Designing a nanobody against a helical face of BamD

A phenylalanine set among tyrosines marks one helical face of BamD from Cytophagales, with lysine, glutamate and arginine side chains nearby. BamD is part of the machinery that assembles proteins into the bacterial outer membrane. Everything said here about structure and binding comes from computational prediction, not from measurement.

The target sequence, which may cover only part of the protein, is: MMALFISSCSNFKKIEKNEDWRVKYEAALNYYNKKDYYRAAILFEQIRPIVRGLPEGEKVEFYLAYCQYNERTYLLASNQFRVL

The starting nanobody is: DVQLQESGGGSVQAGGSLTLSCTASGLISSIEFMGWYRQAPGKERELIATISDGGITTYKDSVQGRFIITRDNTGDNTKSTVTLQMNRLKPEDTAVYYCNTLIKETQDMTWGQGTRVTVSS

Backbone model:
Amino acid sequence: MMALFISSCSNFKKIEKNEDWRVKYEAALNYYNKKDYYRAAILFEQIRPIVRGLPEGEKVEFYLAYCQYNERTYLLASNQFRVL
Amino acid sequence: DVQLQESGGGSVQAGGSLTLSCTASGLISSIEFMGWYRQAPGKERELIATISDGGITTYKDSVQGRFIITRDNTGDNTKSTVTLQMNRLKPEDTAVYYCNTLIKETQDMTWGQGTRVTVSS
């Protein structure tokens, strides 16, 4: 089914498979800036252990904390509407 | 550019409280996050509390419920002061505490000089 995905979802999977942490970092920032906190968090989590001790590691901690906050807030709101 | 000035460290007994202060000046509208890190002797520096430009706060589990980060832009649109109220302090909270900022446009981080906090048993 590889030919079914020529969308942005396909591009995200290519980024996830990339071993270059800088490529993932820049993509995570792009997703973050578009408020796609889900994809941003996935990429930031993947590079977190690699960039530990680098200047980028400190930035990742800030961005990831904010991504996780937004994900938690979204999930709580969805659950409340579903109960109603 | 953003300049940081920290204050408020010192020594207290376990169970006590301290308030750290960090004043950012200069291009403060460009700040995306302000936060507090700490580094205990022989350990890695760790992010413990953050506040976003929109006022969203986050905390590391080890300080959740004991530490409170707030931001106050009192009296001067060119300055932003962030405080860290530290309650129910434990000897494990002994560290050098650093204020820092993350700038939106450049992604540059600015660090304070650090302030020592010592909690005695």

Residues are numbered sequentially along each chain, not by an antibody scheme. Mutations are always in the nanobody, and each variant is made from the current lead and compared with it. The first lead is the starting design, which the modelling cannot place on the target with confidence.

Variant 1. For E32F, in CDR1, predicted affinity falls relative to the current lead. The mutation exchanges a charged carboxylate for a hydrophobic ring. Neither design has a reliable binding pose, so there are no contacts to explain the decline. Glu32 stays.

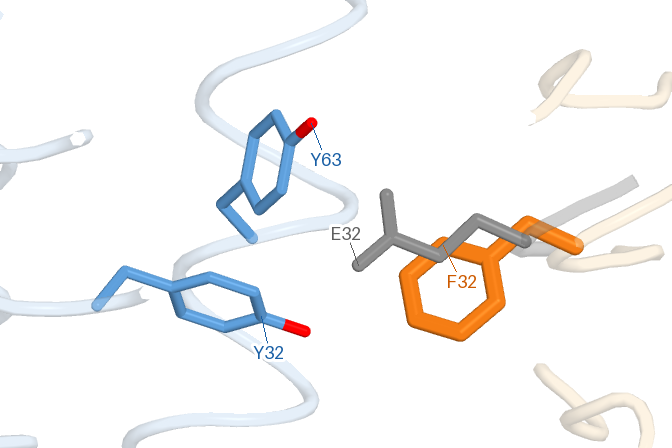
E32F near target Tyr32 and Tyr63, with the old side chain in gray, the new one in orange and target residues in blue. Throughout, dashed lines are the polar contacts of just the one model drawn; the discussion ignores those that don't recur across predictions.

Variant 2. If L102F is made in CDR3, the nanobody is expected to bind about equally well. Its placement is uncertain with either leucine or phenylalanine, so the tie says little about which side chain suits this position. The lead keeps Leu102.

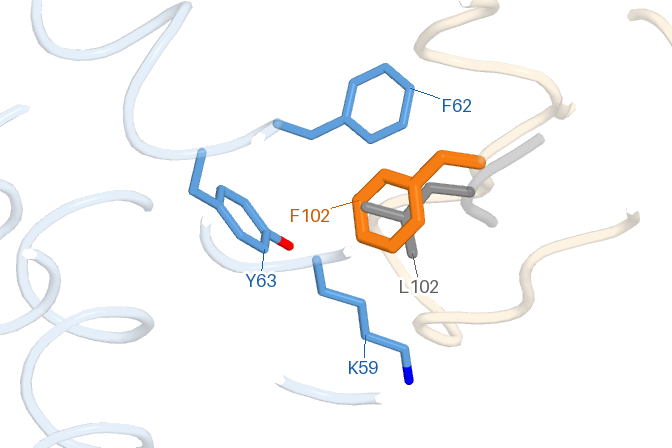
L102F with target Lys59, Phe62 and Tyr63.

Variant 3. Computationally, the nanobody carrying I56V in CDR2 binds more favorably than the current lead. A credible pose now appears, with Val56 resting against target Tyr66 and Tyr69. Valine keeps isoleucine's branched, hydrophobic character but is one carbon shorter, and may fit these rings more easily. Without an earlier pose to compare, that remains a guess. This variant becomes the current lead.

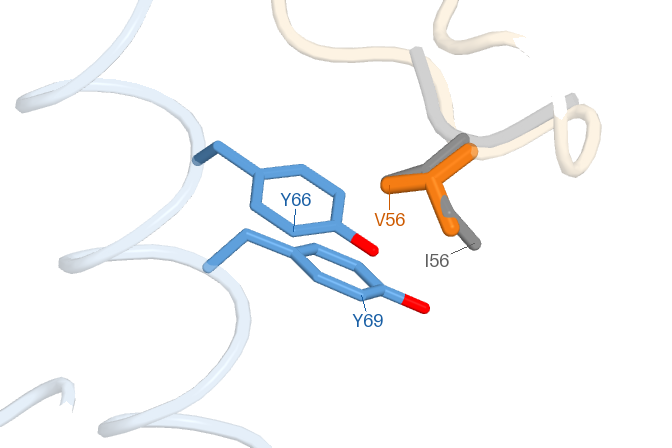
I56V beside target Tyr66 and Tyr69.

Variant 4. M109L, in CDR3, is predicted to disfavor complex formation. In the lead, Met109 lies against target Glu58, Lys59 and Phe62, where it can meet both a ring and the hydrocarbon stems of charged side chains. With leucine, the pose becomes uncertain. A branched residue may adapt less readily than flexible methionine in this version of the interface, and Met109 is retained.

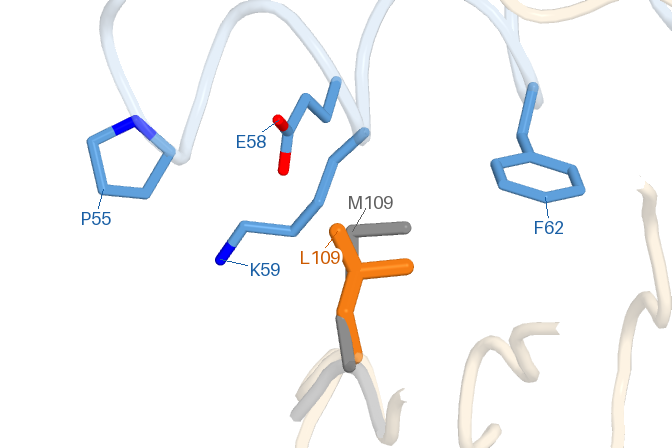
M109L with target Pro55, Glu58, Lys59 and Phe62.

Variant 5. With F33L, in CDR1, computed affinity drops. The nanobody's Phe33 nestles among target Phe62, Tyr63 and Tyr66, whereas the leucine variant has no dependable pose. Leucine is also hydrophobic, but it probably cannot replace the broad, flat surface that a ring offers to this aromatic cluster. The mutation is dropped.

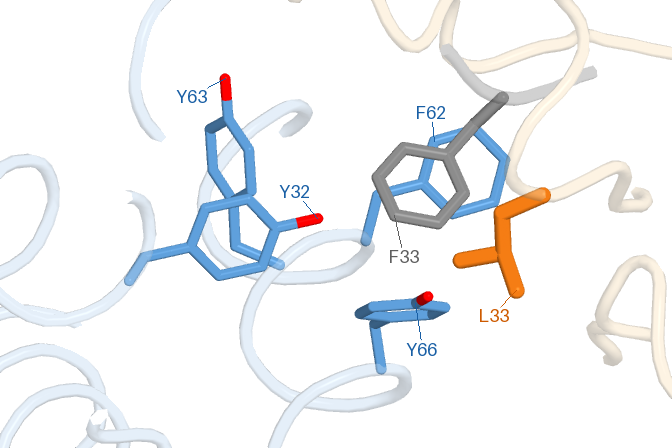
F33L amid target Tyr32, Phe62, Tyr63 and Tyr66.

Variant 6. Making N100D in CDR3 leaves predicted binding about the same. Aspartate is close to asparagine in shape and touches target Phe62 just as asparagine does, which suggests that the added charge is tolerated. Elsewhere, the nanobody's Glu44 no longer packs against target Arg52. With no net gain, the lead keeps Asn100.

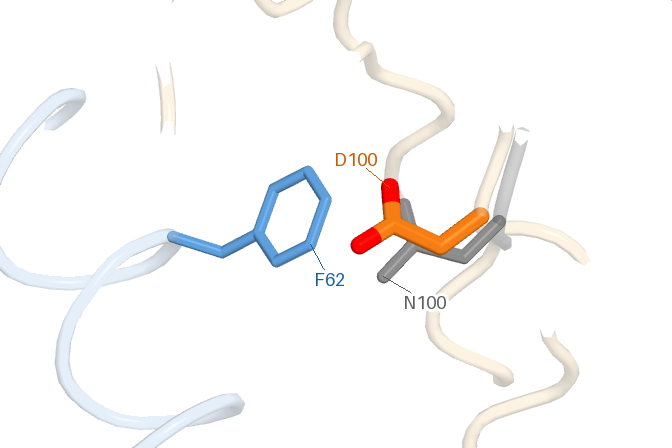
N100D next to target Phe62.

Variant 7. In the modelling, the E32N variant binds less favorably than the current lead. The nanobody's Glu32 can now be seen to hydrogen-bond to the target's Tyr32 and lie against it, while the asparagine variant cannot be placed reliably. Asparagine is shorter and neutral, so it may lack the reach or the hydrogen-bond strength of glutamate. Phenylalanine, tried earlier, also lacks the carboxylate. Glu32 remains.

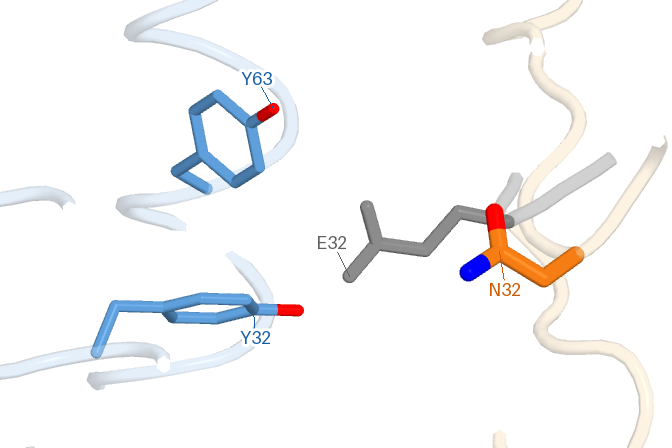
E32N, laid onto the earlier design's pose, with target Tyr32 and Tyr63.

Variant 8. L102F, tried again on the lead that carries Val56, is predicted to hinder complex formation. Leu102 sits against target Lys59 and Tyr63, and the change to phenylalanine leaves no convincing pose. The ring may be too bulky or rigid for that space. The earlier tie probably hid this cost because that lead had no settled interface to disturb. Leucine is kept.

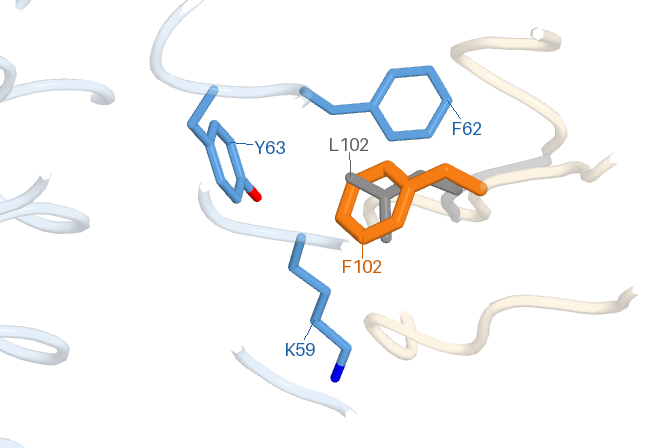
L102F beside target Lys59, Phe62 and Tyr63.

Variant 9. For F33Y, predicted affinity falls sharply. Tyrosine adds only a hydroxyl to the ring that meets target Phe62, Tyr63 and Tyr66, yet the pose is no longer trustworthy. The hydroxyl may find neither room nor a hydrogen-bond partner. Together with the leucine result, this suggests that the site needs the particular shape of Phe33, which stays.

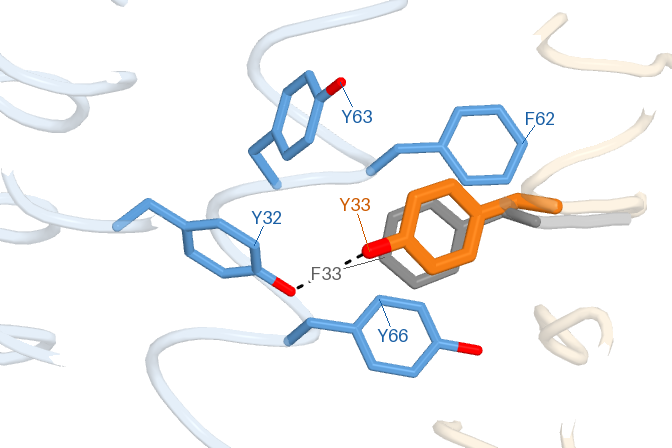
F33Y surrounded by target Tyr32, Phe62, Tyr63 and Tyr66.

Variant 10. If I103E is made in CDR3, the nanobody is expected to bind better. Neither isoleucine nor glutamate touches the target consistently, but the neighboring Leu102 gains a contact with target Phe62. The effect is presumably indirect: a charged residue may suit a position away from the interface and let the loop settle differently. This variant, with Val56 and Glu103, becomes the current lead.

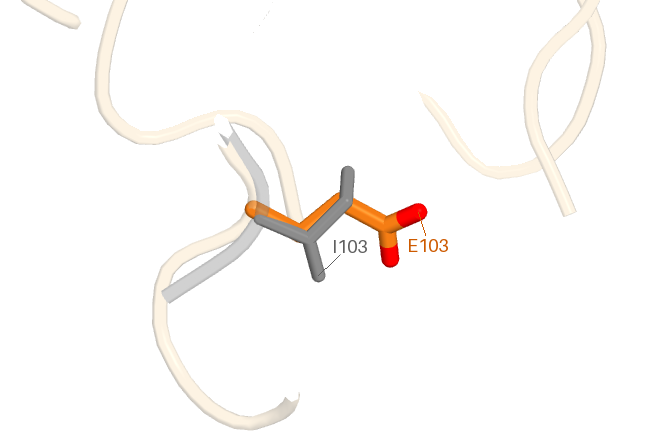
I103E, with no target residue close enough to be drawn.

Variant 11. Computationally, the L102W variant binds far less favorably than the current lead. Leu102 now contacts target Lys59, Phe62 and Tyr63, and with tryptophan the modelling finds no secure placement. As with phenylalanine, the likely problem is a large ring in a space that fits leucine. The lead is unchanged.

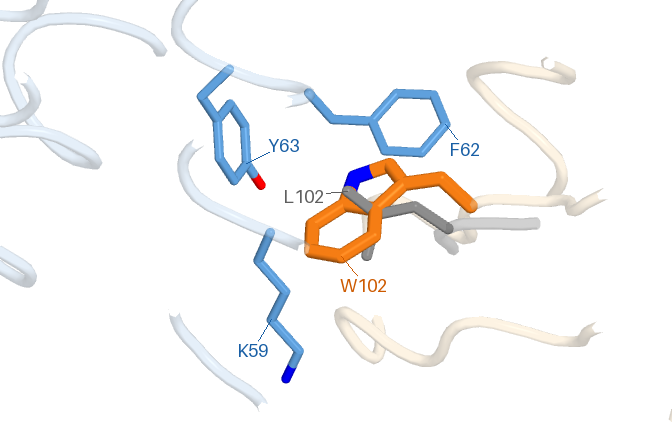
L102W with target Lys59, Phe62 and Tyr63.

Variant 12. G35F, in CDR1, is predicted to disfavor complex formation strongly. Gly35 only grazes target Phe62, and the variant has no reliable pose. A light contact can look like a gap waiting to be filled, but glycine's lack of a side chain may be what leaves room for the target's ring. Gly35 is retained.

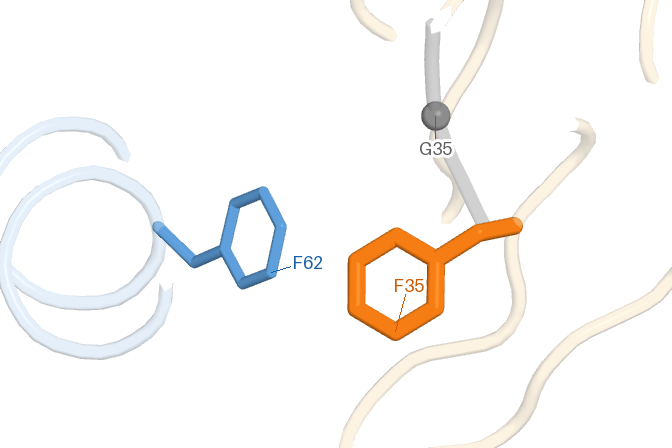
G35F next to target Phe62.

Variant 13. With S52D, in CDR2, computed affinity drops steeply. The nanobody's Ser52 lies against target Tyr66, while the aspartate variant cannot be positioned with confidence. Aspartate is larger and charged, and either the crowding or the cost of stripping water from a carboxylate beside that ring could be responsible. Ser52 stays.

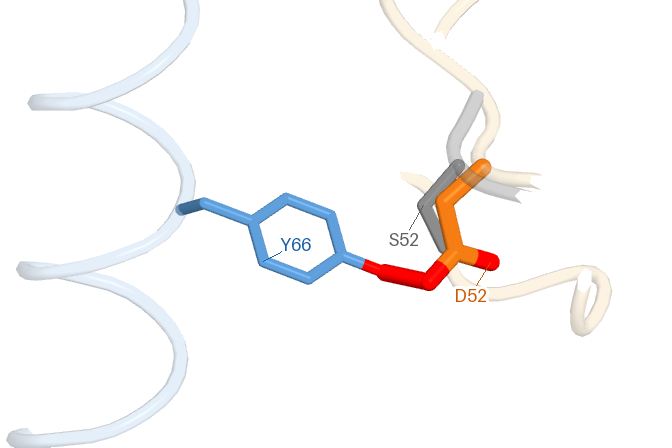
S52D beside target Tyr66.

Variant 14. If F33P is made, predicted binding is much worse. In the current lead, Phe33 touches target Tyr32 as well as Phe62, Tyr63 and Tyr66, and with proline no clear pose survives. Proline removes the aromatic surface and restricts the backbone, so it may both empty the site and distort CDR1. The lead keeps phenylalanine.

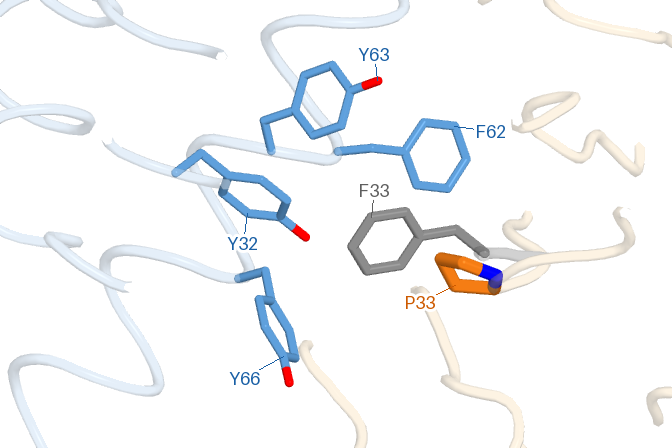
F33P, laid onto the earlier design's pose, with target Tyr32, Phe62, Tyr63 and Tyr66.

Variant 15. In the modelling, the nanobody carrying L102R binds far less favorably. Leucine's packing against target Lys59, Phe62 and Tyr63 gives way to an uncertain pose. Arginine would bring a long, positively charged side chain near the lysine and into largely nonpolar surroundings. Along with the aromatic substitutions, this points to a compact hydrophobic residue here, and Leu102 remains.

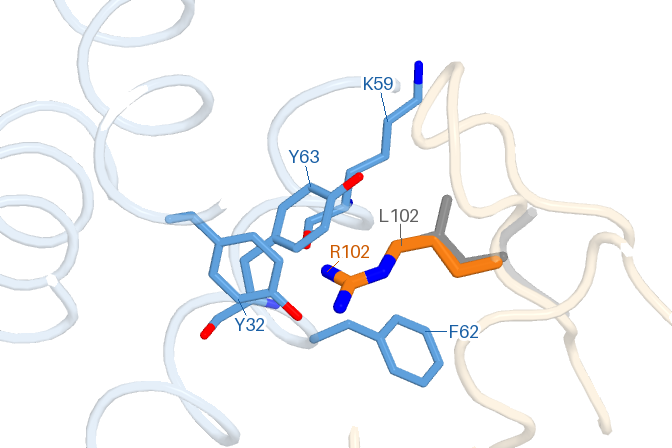
L102R, laid onto the earlier design's pose, with target Tyr32, Lys59, Phe62 and Tyr63.

Variant 16. Q107S, in CDR3, is predicted to disfavor complex formation. Gln107 makes a backbone hydrogen bond with target Lys59 and also packs against it. Serine keeps that bond and adds one to target Tyr63, but gives up the packing. The short side chain probably covers too little surface for the new bond to compensate. The mutation is not kept.

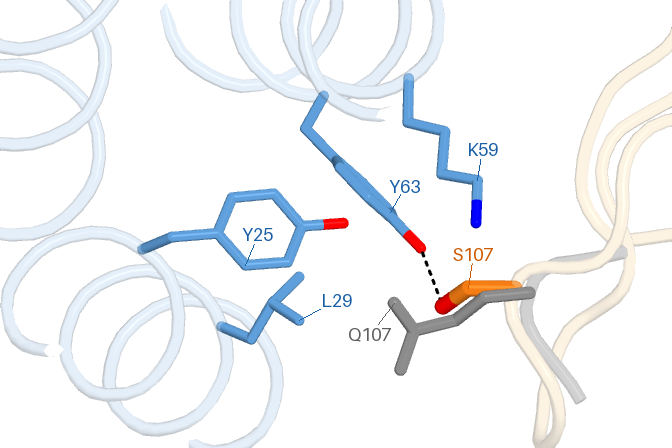
Q107S with target Tyr25, Leu29, Lys59 and Tyr63.

Variant 17. For S52Y, predicted affinity falls a long way. Where serine simply touches target Tyr66, tyrosine packs against both Phe62 and Tyr66 and hydrogen-bonds to their backbone. However, the nanobody's Glu32 shifts its hydrogen bond and packing from target Tyr32 to Tyr63, and its Phe33 loses contact with Tyr63. The bulky ring seems to win local contacts by displacing CDR1 from a better arrangement. Ser52 is retained.

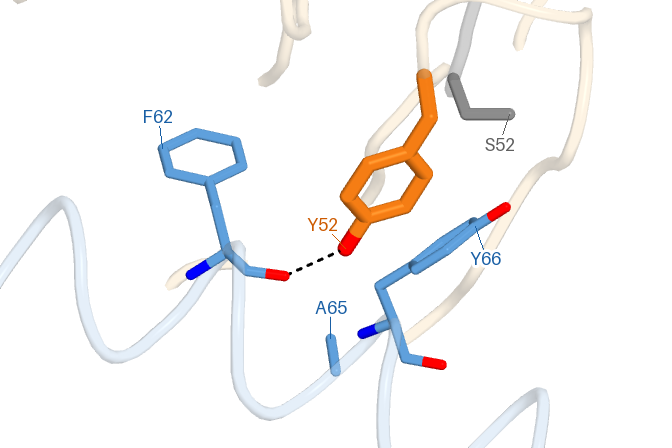
S52Y with target Phe62, Ala65 and Tyr66.

Variant 18. If Q107R is made, the nanobody is expected to bind better. Arginine preserves the backbone hydrogen bond with target Lys59 and, although it no longer packs there, reaches target Leu29 and hydrogen-bonds to Asn33 and Tyr63. The nanobody's Tyr37 also gains contact with target Glu61. Serine bonds to Tyr63 too, so the advantage probably comes from arginine's length, which engages the neighboring helix. This variant becomes the current lead.

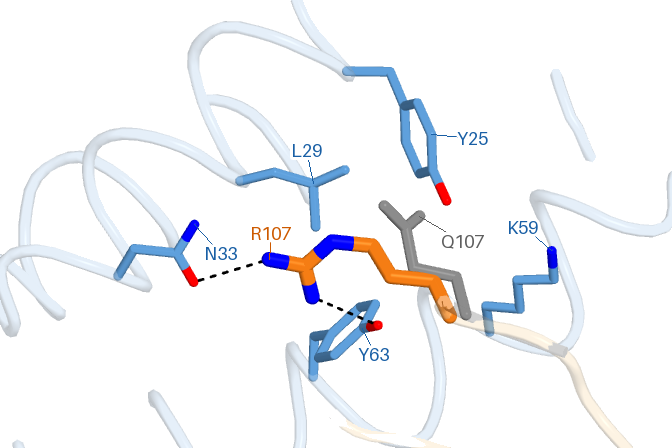
Q107R with target Tyr25, Leu29, Asn33, Lys59 and Tyr63.

Variant 19. Computationally, M109L now binds comparably to the current lead. Leucine packs against target Glu58, Lys59 and Phe62, just as methionine does. The same mutation was unfavorable before Glu103 and Arg107 were present, so a better anchored CDR3 may tolerate a less adaptable side chain. It brings no gain, and Met109 stays.

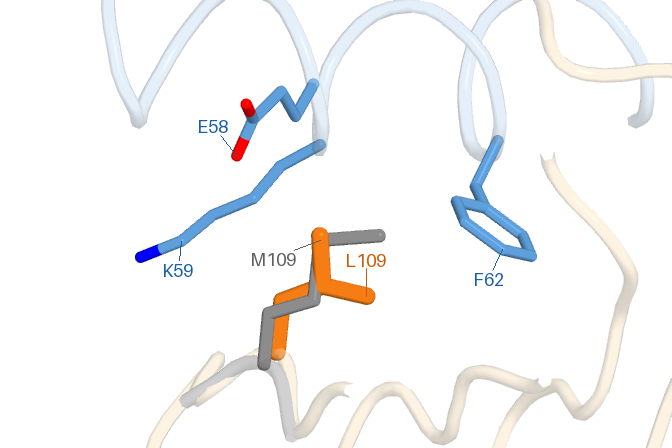
M109L beside target Glu58, Lys59 and Phe62.

The best design overall carries I56V, I103E and Q107R. It is predicted to bind far better than the starting nanobody, although confidence in its modelled interface is only moderate.

Its sequence is: DVQLQESGGGSVQAGGSLTLSCTASGLISSIEFMGWYRQAPGKERELIATISDGGVTTYKDSVQGRFIITRDNTGDNTKSTVTLQMNRLKPEDTAVYYCNTLEKETRDMTWGQGTRVTVSS

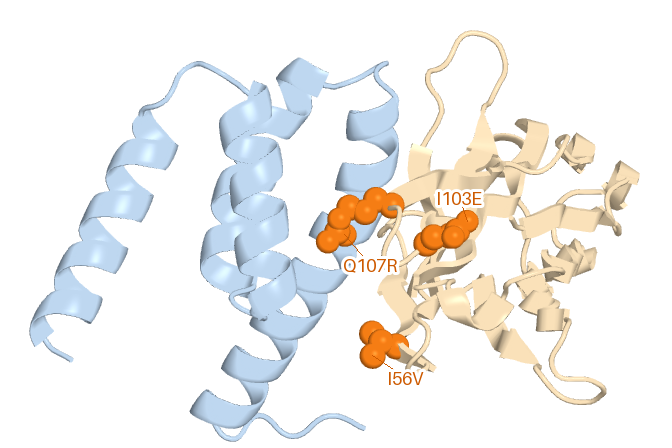
The whole final complex, with the target in pale blue, the nanobody in pale orange and the side chains that differ from the start as orange spheres.

The predictions favor a binder that fits closely around the target's Phe62, Tyr63 and Tyr66. The nanobody's Phe33 meets this cluster with a plain aromatic ring, and Leu102 adds a compact hydrophobic side chain against Lys59, Phe62 and Tyr63. Nanobody Thr50, Asn100 and Met109 also surround Phe62, with aspartate tolerated at 100 and, in the final background, leucine at 109. Small residues are preferred alongside: glycine at 35, serine at 52, and valine at 56 against target Tyr66 and Tyr69.

At the rim, the predictions favor long polar side chains. The nanobody's Glu32 hydrogen-bonds to target Tyr32, and its Arg107 reaches target Leu29, Asn33 and Tyr63. Glutamate is preferred to isoleucine at 103, despite making no steady contact. The framework also takes part, with salt bridges from Glu44 to target Arg52 and from Arg45 to target Glu58, and packing by Tyr37, Leu47 and Trp111, although no variant tests these positions.

The predictions argue against replacing the nanobody's Phe33, even with tyrosine, against adding bulk at 35, 52 or 102, against charge at 52 or 102, and against shortening the side chains at 32 or 107. On this surface, a new contact appears to help only when the existing fit around the aromatic cluster is preserved.